# A minibinder against an Spx/MgsR family regulator

The binder covered a largely basic surface of loops and adjoining helices on an Spx/MgsR family RNA polymerase-binding regulatory protein from a Gammaproteobacteria bacterium. All structures and binding effects described here were computed, not measured in a laboratory.

Target sequence: MLKVFGIPNCDQVKKSQKWLKDRGIEFEFHDYKKQNITKKQLGEWCKEIKWEILLNKRSRTWKEISGKELSEKDKSNFTQAKAITLMQQNPTLIKRPVIQNGKTITVGFDDKIFCQNYK

Starting design, 91 residues: GEKEVVLKIGDFELRVIINENKEAYIKVLGEKLKVDPKYKAKAETPKEFVDELDNQHQGEEDVSLKDYDKMIELLEENGFEKVKELIKEAQ

A model of the two together, with the target as the first chain:
């Protein structure tokens, strides 16, 4: 069973769900805002894809944290462990959707990547 | 036809549009962003409204923290309730 992680108010999540539904592919949806992703789960995802790819630096939340809470030194020494902590505390920092099929994941919507991974 | 609310502070403009098909959009900084009325009509504060717009699009590369602050300021000072009323027409 595929799992789709994200928030309902996201165009790429809606596109991904439509893409799967149009092809008869079953999935479960996990809403980040109803139940936070654990550090353990984020750690497992970071084994499959680099944390730099998973972290949403375009978001207003990242711009606030990086502009108001992190020094330039903190940003230059930014680690996977720090990223996981911030994403766990601030789910909108996690790119979406994350689609998990067994132990593999994809991040975001991309028709070519979806065709390669989900039929 | 098309309806709109235009909010301005200095040279900064935020334009909210409902087209003939009842689709809602925001134009800001040369971007035209589709608005899902379900989540924006429920926003109780300007900050929440801007947060939900940001959530819908996963942020925008060319929108700075200062630009987000100006969007919130415009809504707080000039017309948040007008914008909410307009977006309700998209439902």
């Amino acid at each position: 069973m595929l799992k789709v992680f994200g928030i309902p108010n996201c165009d790429q999540v809606k596109k991904s769900q439509k893409w799967l539904k149009d092809r008869g592919i079953e999935f479960e949806f996990h809403d980040y805002k109803k139940q936070n992703i654990t550090k353990k789960q984020l750690g497992e995802w970071c084994k499959e894809i680099k944390w730099e790819i998973l972290l949403n630096k375009r978001s207003r939340t990242w711009k606030e944290i990086s502009g108001k809470e992190l020094s330039e030194k903190d940003k230059s020494n930014f680690t996977q462990a720090k990223a996981i902590t911030l994403m766990q505390q601030n789910p909108t920092l996690i790119k979406r959707p994350v689609i998990q099929n067994g132990k593999t994941i994809t991040v975001g919507f991309d028709d070519k990547i979806f065709c390669q991974n989900y039929k | 036809g098309e309806k709109e609310v235009v909010l301005k502070i200095g040279d900064f403009e935020l334009r909210v549009i409902i087209n003939e098909n009842k689709e809602a959009y925001i134009k800001v900084l040369g971007e035209k962003l589709k608005v899902d009325p379900k989540y924006k009509a429920k926003a109780e504060t300007p900050k929440e409204f801007v947060d939900e717009l940001d959530n819908q699009h996963q942020g925008e590369e060319d929108v700075s923290l200062k630009d987000y602050d100006k969007m919130i300021e415009l809504l707080e000072e000039n017309g948040f309730e007008k914008v909410k009323e307009l977006i309700k027409e998209a439902q």

Helix 2 of the binder ran along the target's Asn9–Asp11 stretch and also reached Lys33, Arg60 and Arg96. The following loop met target Arg58 and Arg96, helix 1 touched Pro8 and Asn9, and helix 3 lay against Arg60 and Lys63. Each variant added a set of binder swaps to the best design so far and was compared with it.

## Helix 2 and its neighbors

The variant with N55D, G59D and E60S was predicted to bind far worse. In helix 2, Asp55 traded contact with target Ile7 for a salt bridge to Lys33. In the loop, Ser60 took over Gly59's backbone hydrogen bond to target Arg58, while Asp59 bonded to Gln12. Binder Lys40 and Gln56 lost hydrogen bonds to target Asn9.

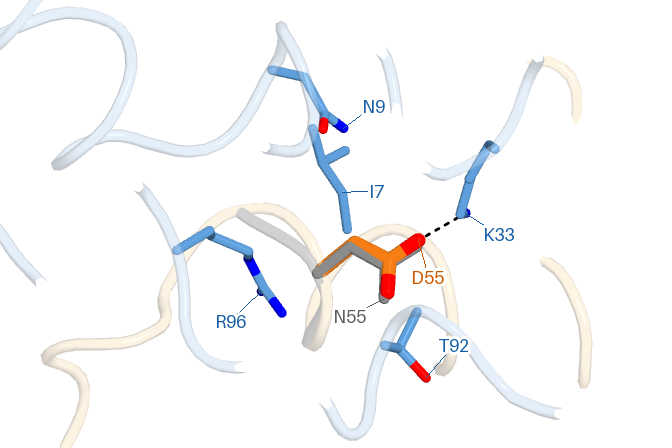
N55D beside target Ile7, Lys33 and Arg96, with the old side chain gray, the new one orange and target residues blue. These views use one predicted model apiece and draw its polar contacts as dashes; the text goes by what most predictions agree on, which may be fewer bonds.

Combining N55D and G59D with Y68L also scored far below the starting design. Leu68 in helix 3 preserved the contact with target Arg60, but the backbone bond from position 59 to Arg58 vanished, and hydrogen bonds to Asn9 were again lost. Glycine allows backbone shapes that other residues resist, so replacing it may have strained the loop.

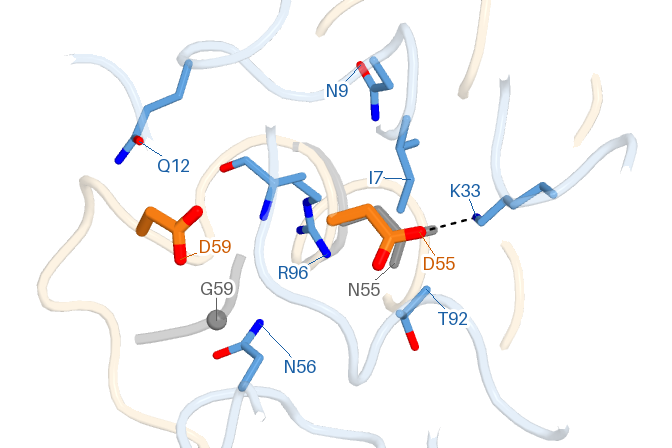
N55D and G59D with target Gln12, Lys33 and Arg96.

D54N, N55D and V63I were predicted to be deleterious together, though less severely. Asn54 kept the hydrogen bond to the backbone of target Arg60 but lost its other contact and the charge complementing that arginine. Asp55 again paired with target Lys33, and Ile63 gained a backbone bond to target Lys63.

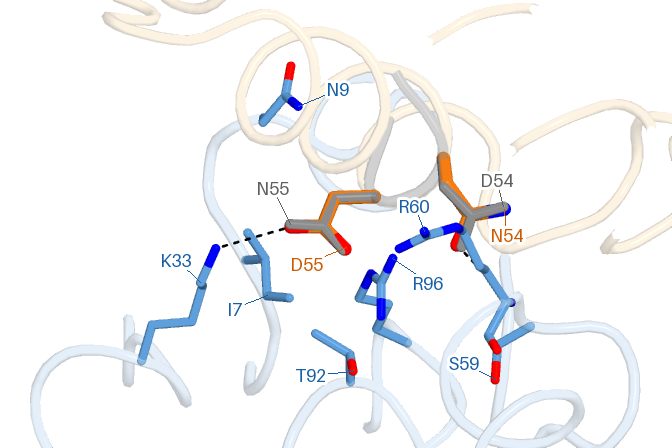
N55D and D54N with target Lys33, Arg60 and Arg96.

With E52S, N55S and Q56H, all in helix 2, predicted binding was much weaker, and the binder could not be placed reliably. Glu52 had bonded to target Asn9 and Lys33, Asn55 to Arg96, and Gln56 to Asn9 and Asp11. The shorter serines and rigid histidine ring may have been unable to sustain this network.

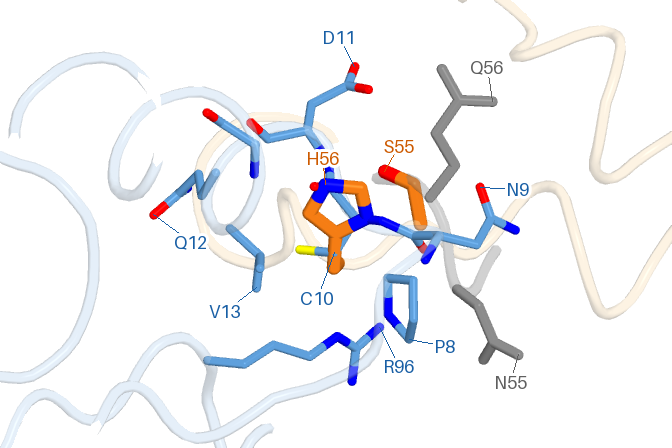
Q56H and N55S, laid onto the earlier design's pose, near target Asn9, Asp11 and Arg96.

A variant carrying D51E, V63F, Y68W and I72P scored far below the start, with an uncertain binding position. Asp51 had formed a salt bridge with target Arg60, and Tyr68 had rested against that arginine. Proline at 72 could have disrupted helix 3, although its effect was not isolated.

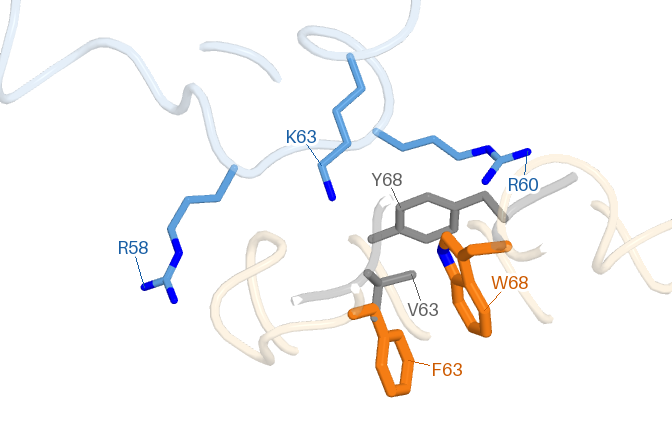
Y68W and V63F with target Arg58, Arg60 and Lys63.

## The loop between helices 2 and 3

N55D and G59D, now with V63E, were predicted to be strongly deleterious. Asp55 reached target Lys33 while retaining Ile7, and Glu63 found no lasting partner. Asp59 only grazed target Gln12 and Arg58, and the Asn9 bonds weakened in the familiar way, again casting suspicion on the loss of glycine.

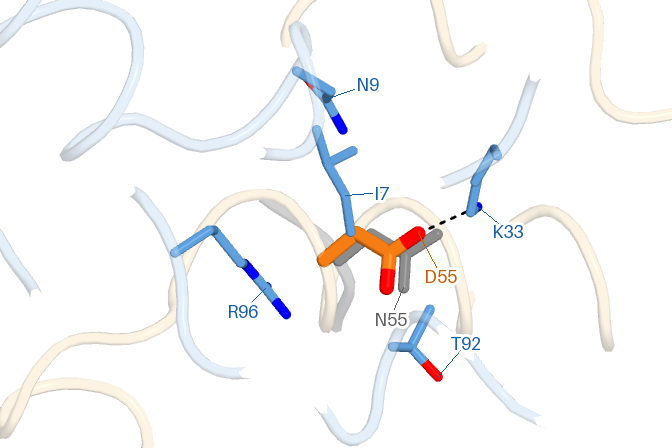
N55D with target Ile7, Lys33 and Arg96.

Predicted binding was much weaker for N55D, Q58P, E61W and S64T, which yielded no dependable complex. Binder Gln58 had lain against target Cys10 and Arg96 and hydrogen-bonded to the latter's backbone. Proline lacks that polar reach and also constrains the loop.

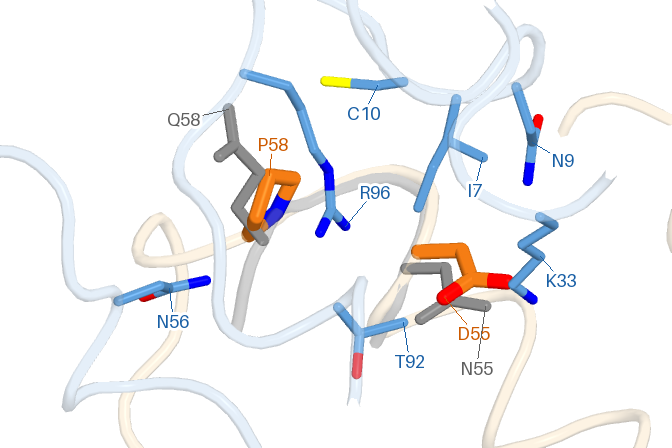
N55D and Q58P with target Cys10, Lys33 and Arg96.

The set Q56R, Y68R and I72V was predicted to bind far worse, and its placement was unresolved. Arginines replaced the glutamine bonded to target Asp11 and the tyrosine beside target Arg60. Added positive charge may have been repelled by this basic surface.

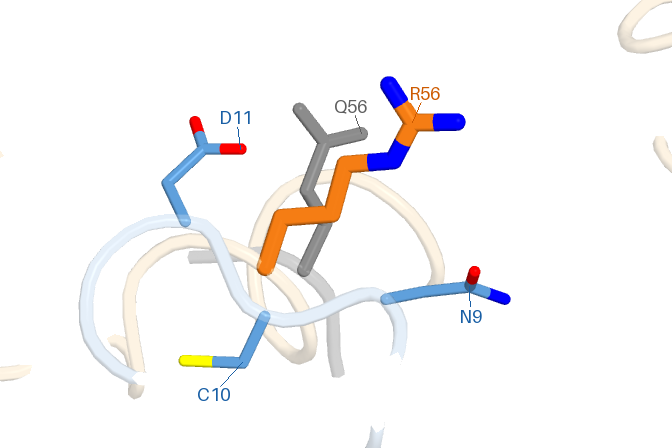
Q56R with target Asn9, Cys10 and Asp11.

E52D, D54E, G59Y and E60D together scored far below the start. The longer Glu54 gained a salt bridge to target Arg60, but the shorter Asp52 lost its Lys33 bridge and backbone bond to Asn9. Tyr59 settled against target Gln12 and Lys95, giving up the backbone bond to Arg58. The new contacts apparently did not offset the losses.

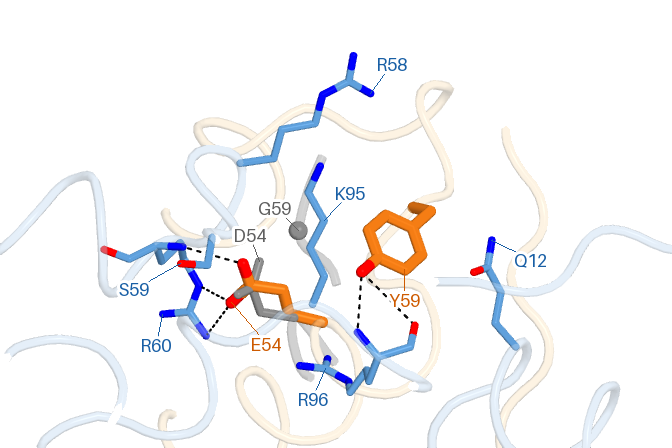
D54E and G59Y with target Gln12, Arg58, Arg60 and Lys95.

The combination of D51E, Q58P and G59D was predicted to be highly deleterious and gave no trustworthy arrangement. It altered adjacent loop residues that had bonded to target Arg96 and Arg58, and lengthened the acid facing Arg60.

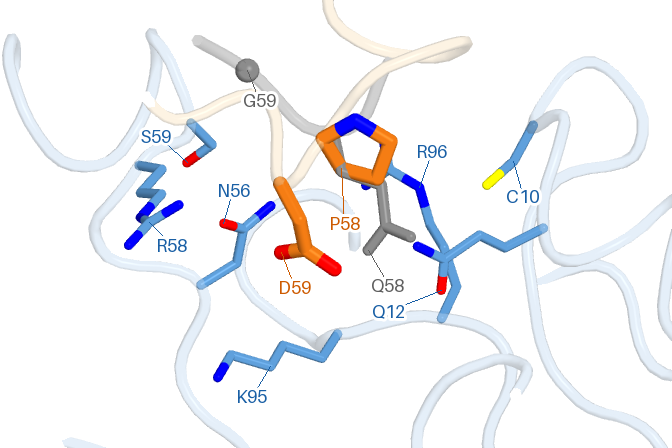
Q58P and G59D with target Cys10, Arg58 and Arg96.

Swapping in Q58K, E60D and Y68F made predicted binding much weaker, leaving the binder's position in doubt. The latter two swaps were conservative, whereas the first put a positive charge where glutamine had met target Arg96, a plausible source of repulsion.

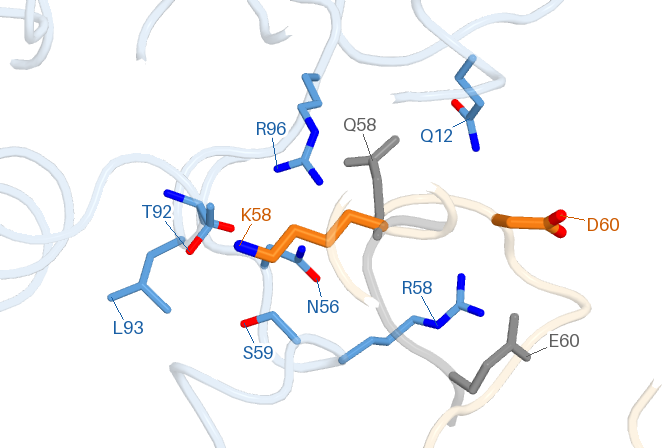
Q58K and E60D, laid onto the earlier design's pose, near target Arg58 and Arg96.

## Residues facing target Asn9 to Asp11

The variant with Q56V, E61D and L65Q scored far below the start and could not be positioned with confidence. Valine, a poor helix former, could not reproduce Gln56's side-chain hydrogen bond to target Asp11. Glutamine also replaced the leucine that had leaned on target Lys63.

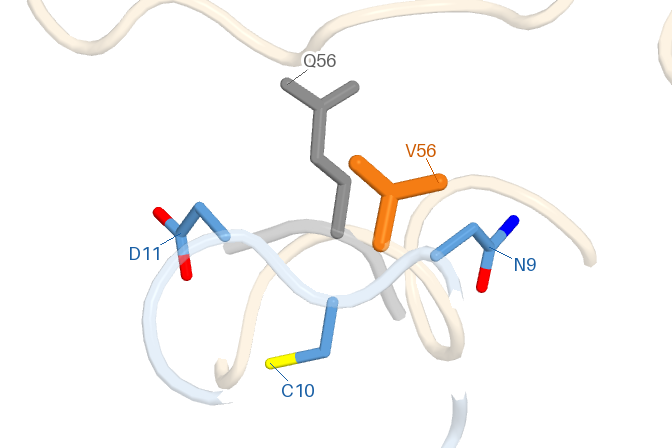
Q56V with target Asn9, Cys10 and Asp11.

Q56R, Q58K and E61L were likewise predicted to bind far worse, without a reliable complex. The glutamines that had contacted target Asp11, Cys10 and Arg96 became cations, and a nearby acid disappeared, probably worsening the charge match.

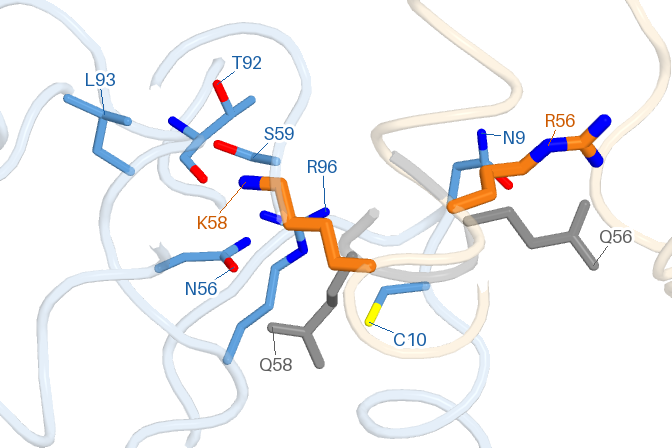
Q58K and Q56R, laid onto the earlier design's pose, near target Asn9, Cys10 and Arg96.

For Y39R, K40H, E52T and Q56H, predicted binding was much weaker and the orientation uncertain. Each replaced residue, whether in helix 1 or helix 2, had contacted target Asn9, so the variant probably dismantled the site that held it.

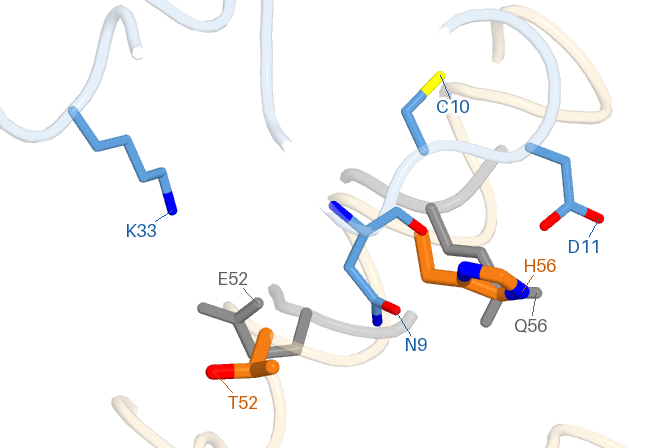
Q56H and E52T with target Asn9, Asp11 and Lys33.

D36Q, K40I and Q58S were predicted to be strongly deleterious as a group, with no settled binding mode. They removed the acid paired with target Lys14 and the amine bonded to Asn9. Serine was also probably too short to fill Gln58's place beside target Cys10 and Arg96.

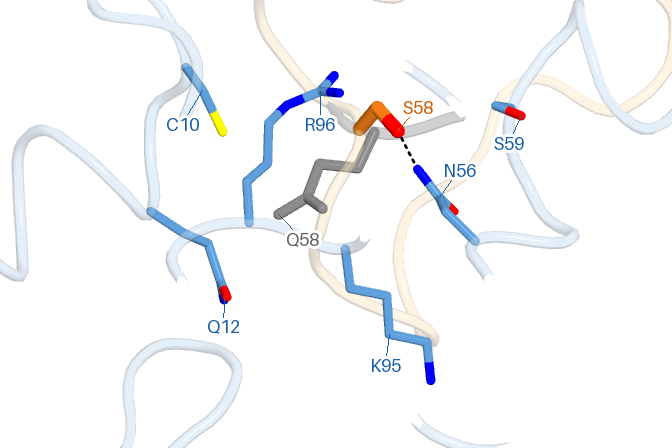
Q58S with target Cys10 and Arg96.

## Helix 2, the loop and the periphery

The variant with G10D, N55D and E60V scored above the start and became the best design so far. Asp55 took over the target Lys33 salt bridge from Glu52 and kept its backbone bond to Arg96. Val60 formed a backbone bond to target Lys63, and Glu61 paired with target Arg58, while Asp10 had no lasting target contact. Since N55D had also appeared in poorer variants, the gain may have depended on the accompanying swaps and on leaving Gly59 intact.

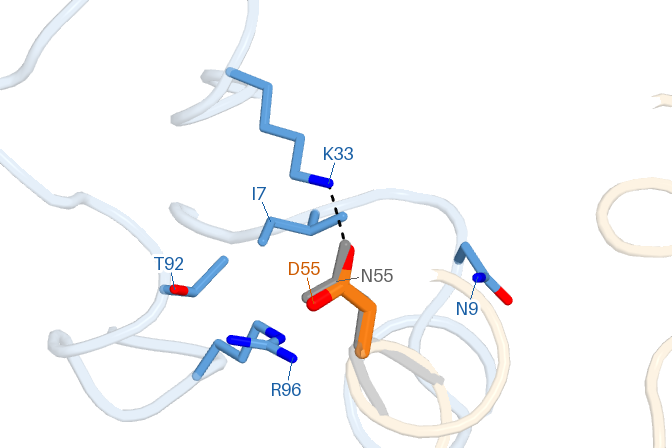
N55D with target Ile7, Lys33 and Arg96.

Adding Y25F, K40L, V50I and E61W to that design was predicted to be beneficial, and these swaps were also kept. None of the new residues held a steady target contact, and Trp61 gave up the salt bridge to Arg58. Binder Asp36, Gln56 and His57 gained contact with target Lys14, Asn9 and Asp11, respectively, although backbone bonds to Asn9 were lost. The contacts did not clearly explain the improvement.

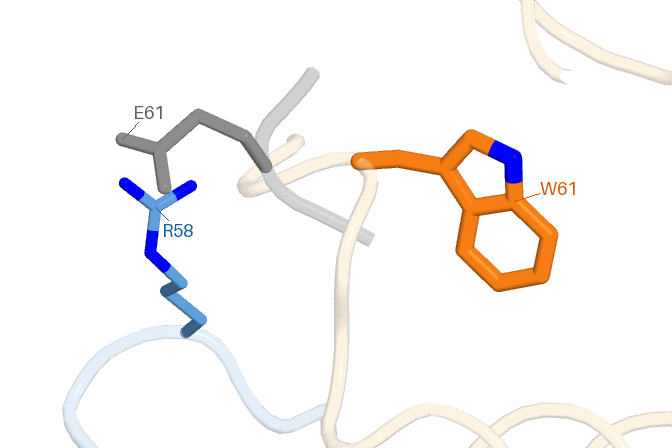
E61W beside target Arg58.

## The whole interface

This variant was the best overall, carrying G10D, Y25F, K40L, V50I, N55D, E60V and E61W. It was predicted to bind far better than the start, with a confidently modelled interface.

Final design: GEKEVVLKIDDFELRVIINENKEAFIKVLGEKLKVDPKYLAKAETPKEFIDELDDQHQGVWDVSLKDYDKMIELLEENGFEKVKELIKEAQ

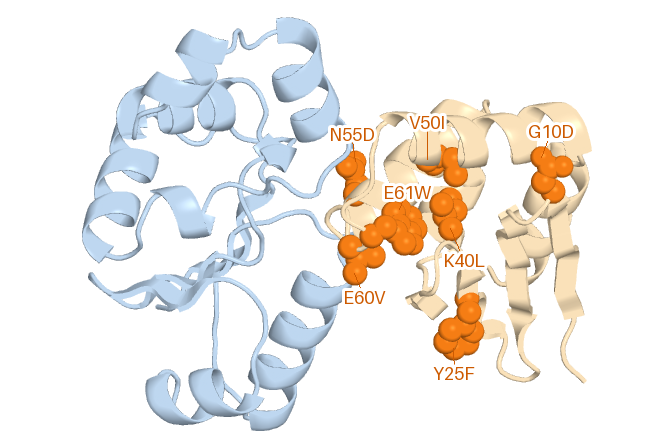
The final complex, with the target pale blue, the binder pale orange and side chains that differ from the start as orange spheres.

The predictions favored acidic binder residues opposite the target's basic ones: Asp36 at Lys14, Asp51 and Asp54 at Arg60, Asp55 at Lys33, and Asp62 at Arg58 and Lys63. They also favored long polar side chains at the center, with Glu52 bonded to target Asn9, Gln56 beside Asn9 and Asp11, and Gln58 against Cys10 and Arg96. Aromatic or hydrophobic residues flanked these, with Tyr39 on target Asn9, Leu65 on Lys63 and Glu64, and Tyr68 on Arg60. Binder positions 40, 60 and 61 tolerated hydrophobic side chains.

Every variant that replaced Glu52, Gln56, Gln58, Gly59 or Tyr68 scored far lower, although no swap was tested alone. The predictions therefore favored keeping these residues, including the flexible glycine, and avoiding new positive charges at the interface or prolines in the contact loop and helix 3.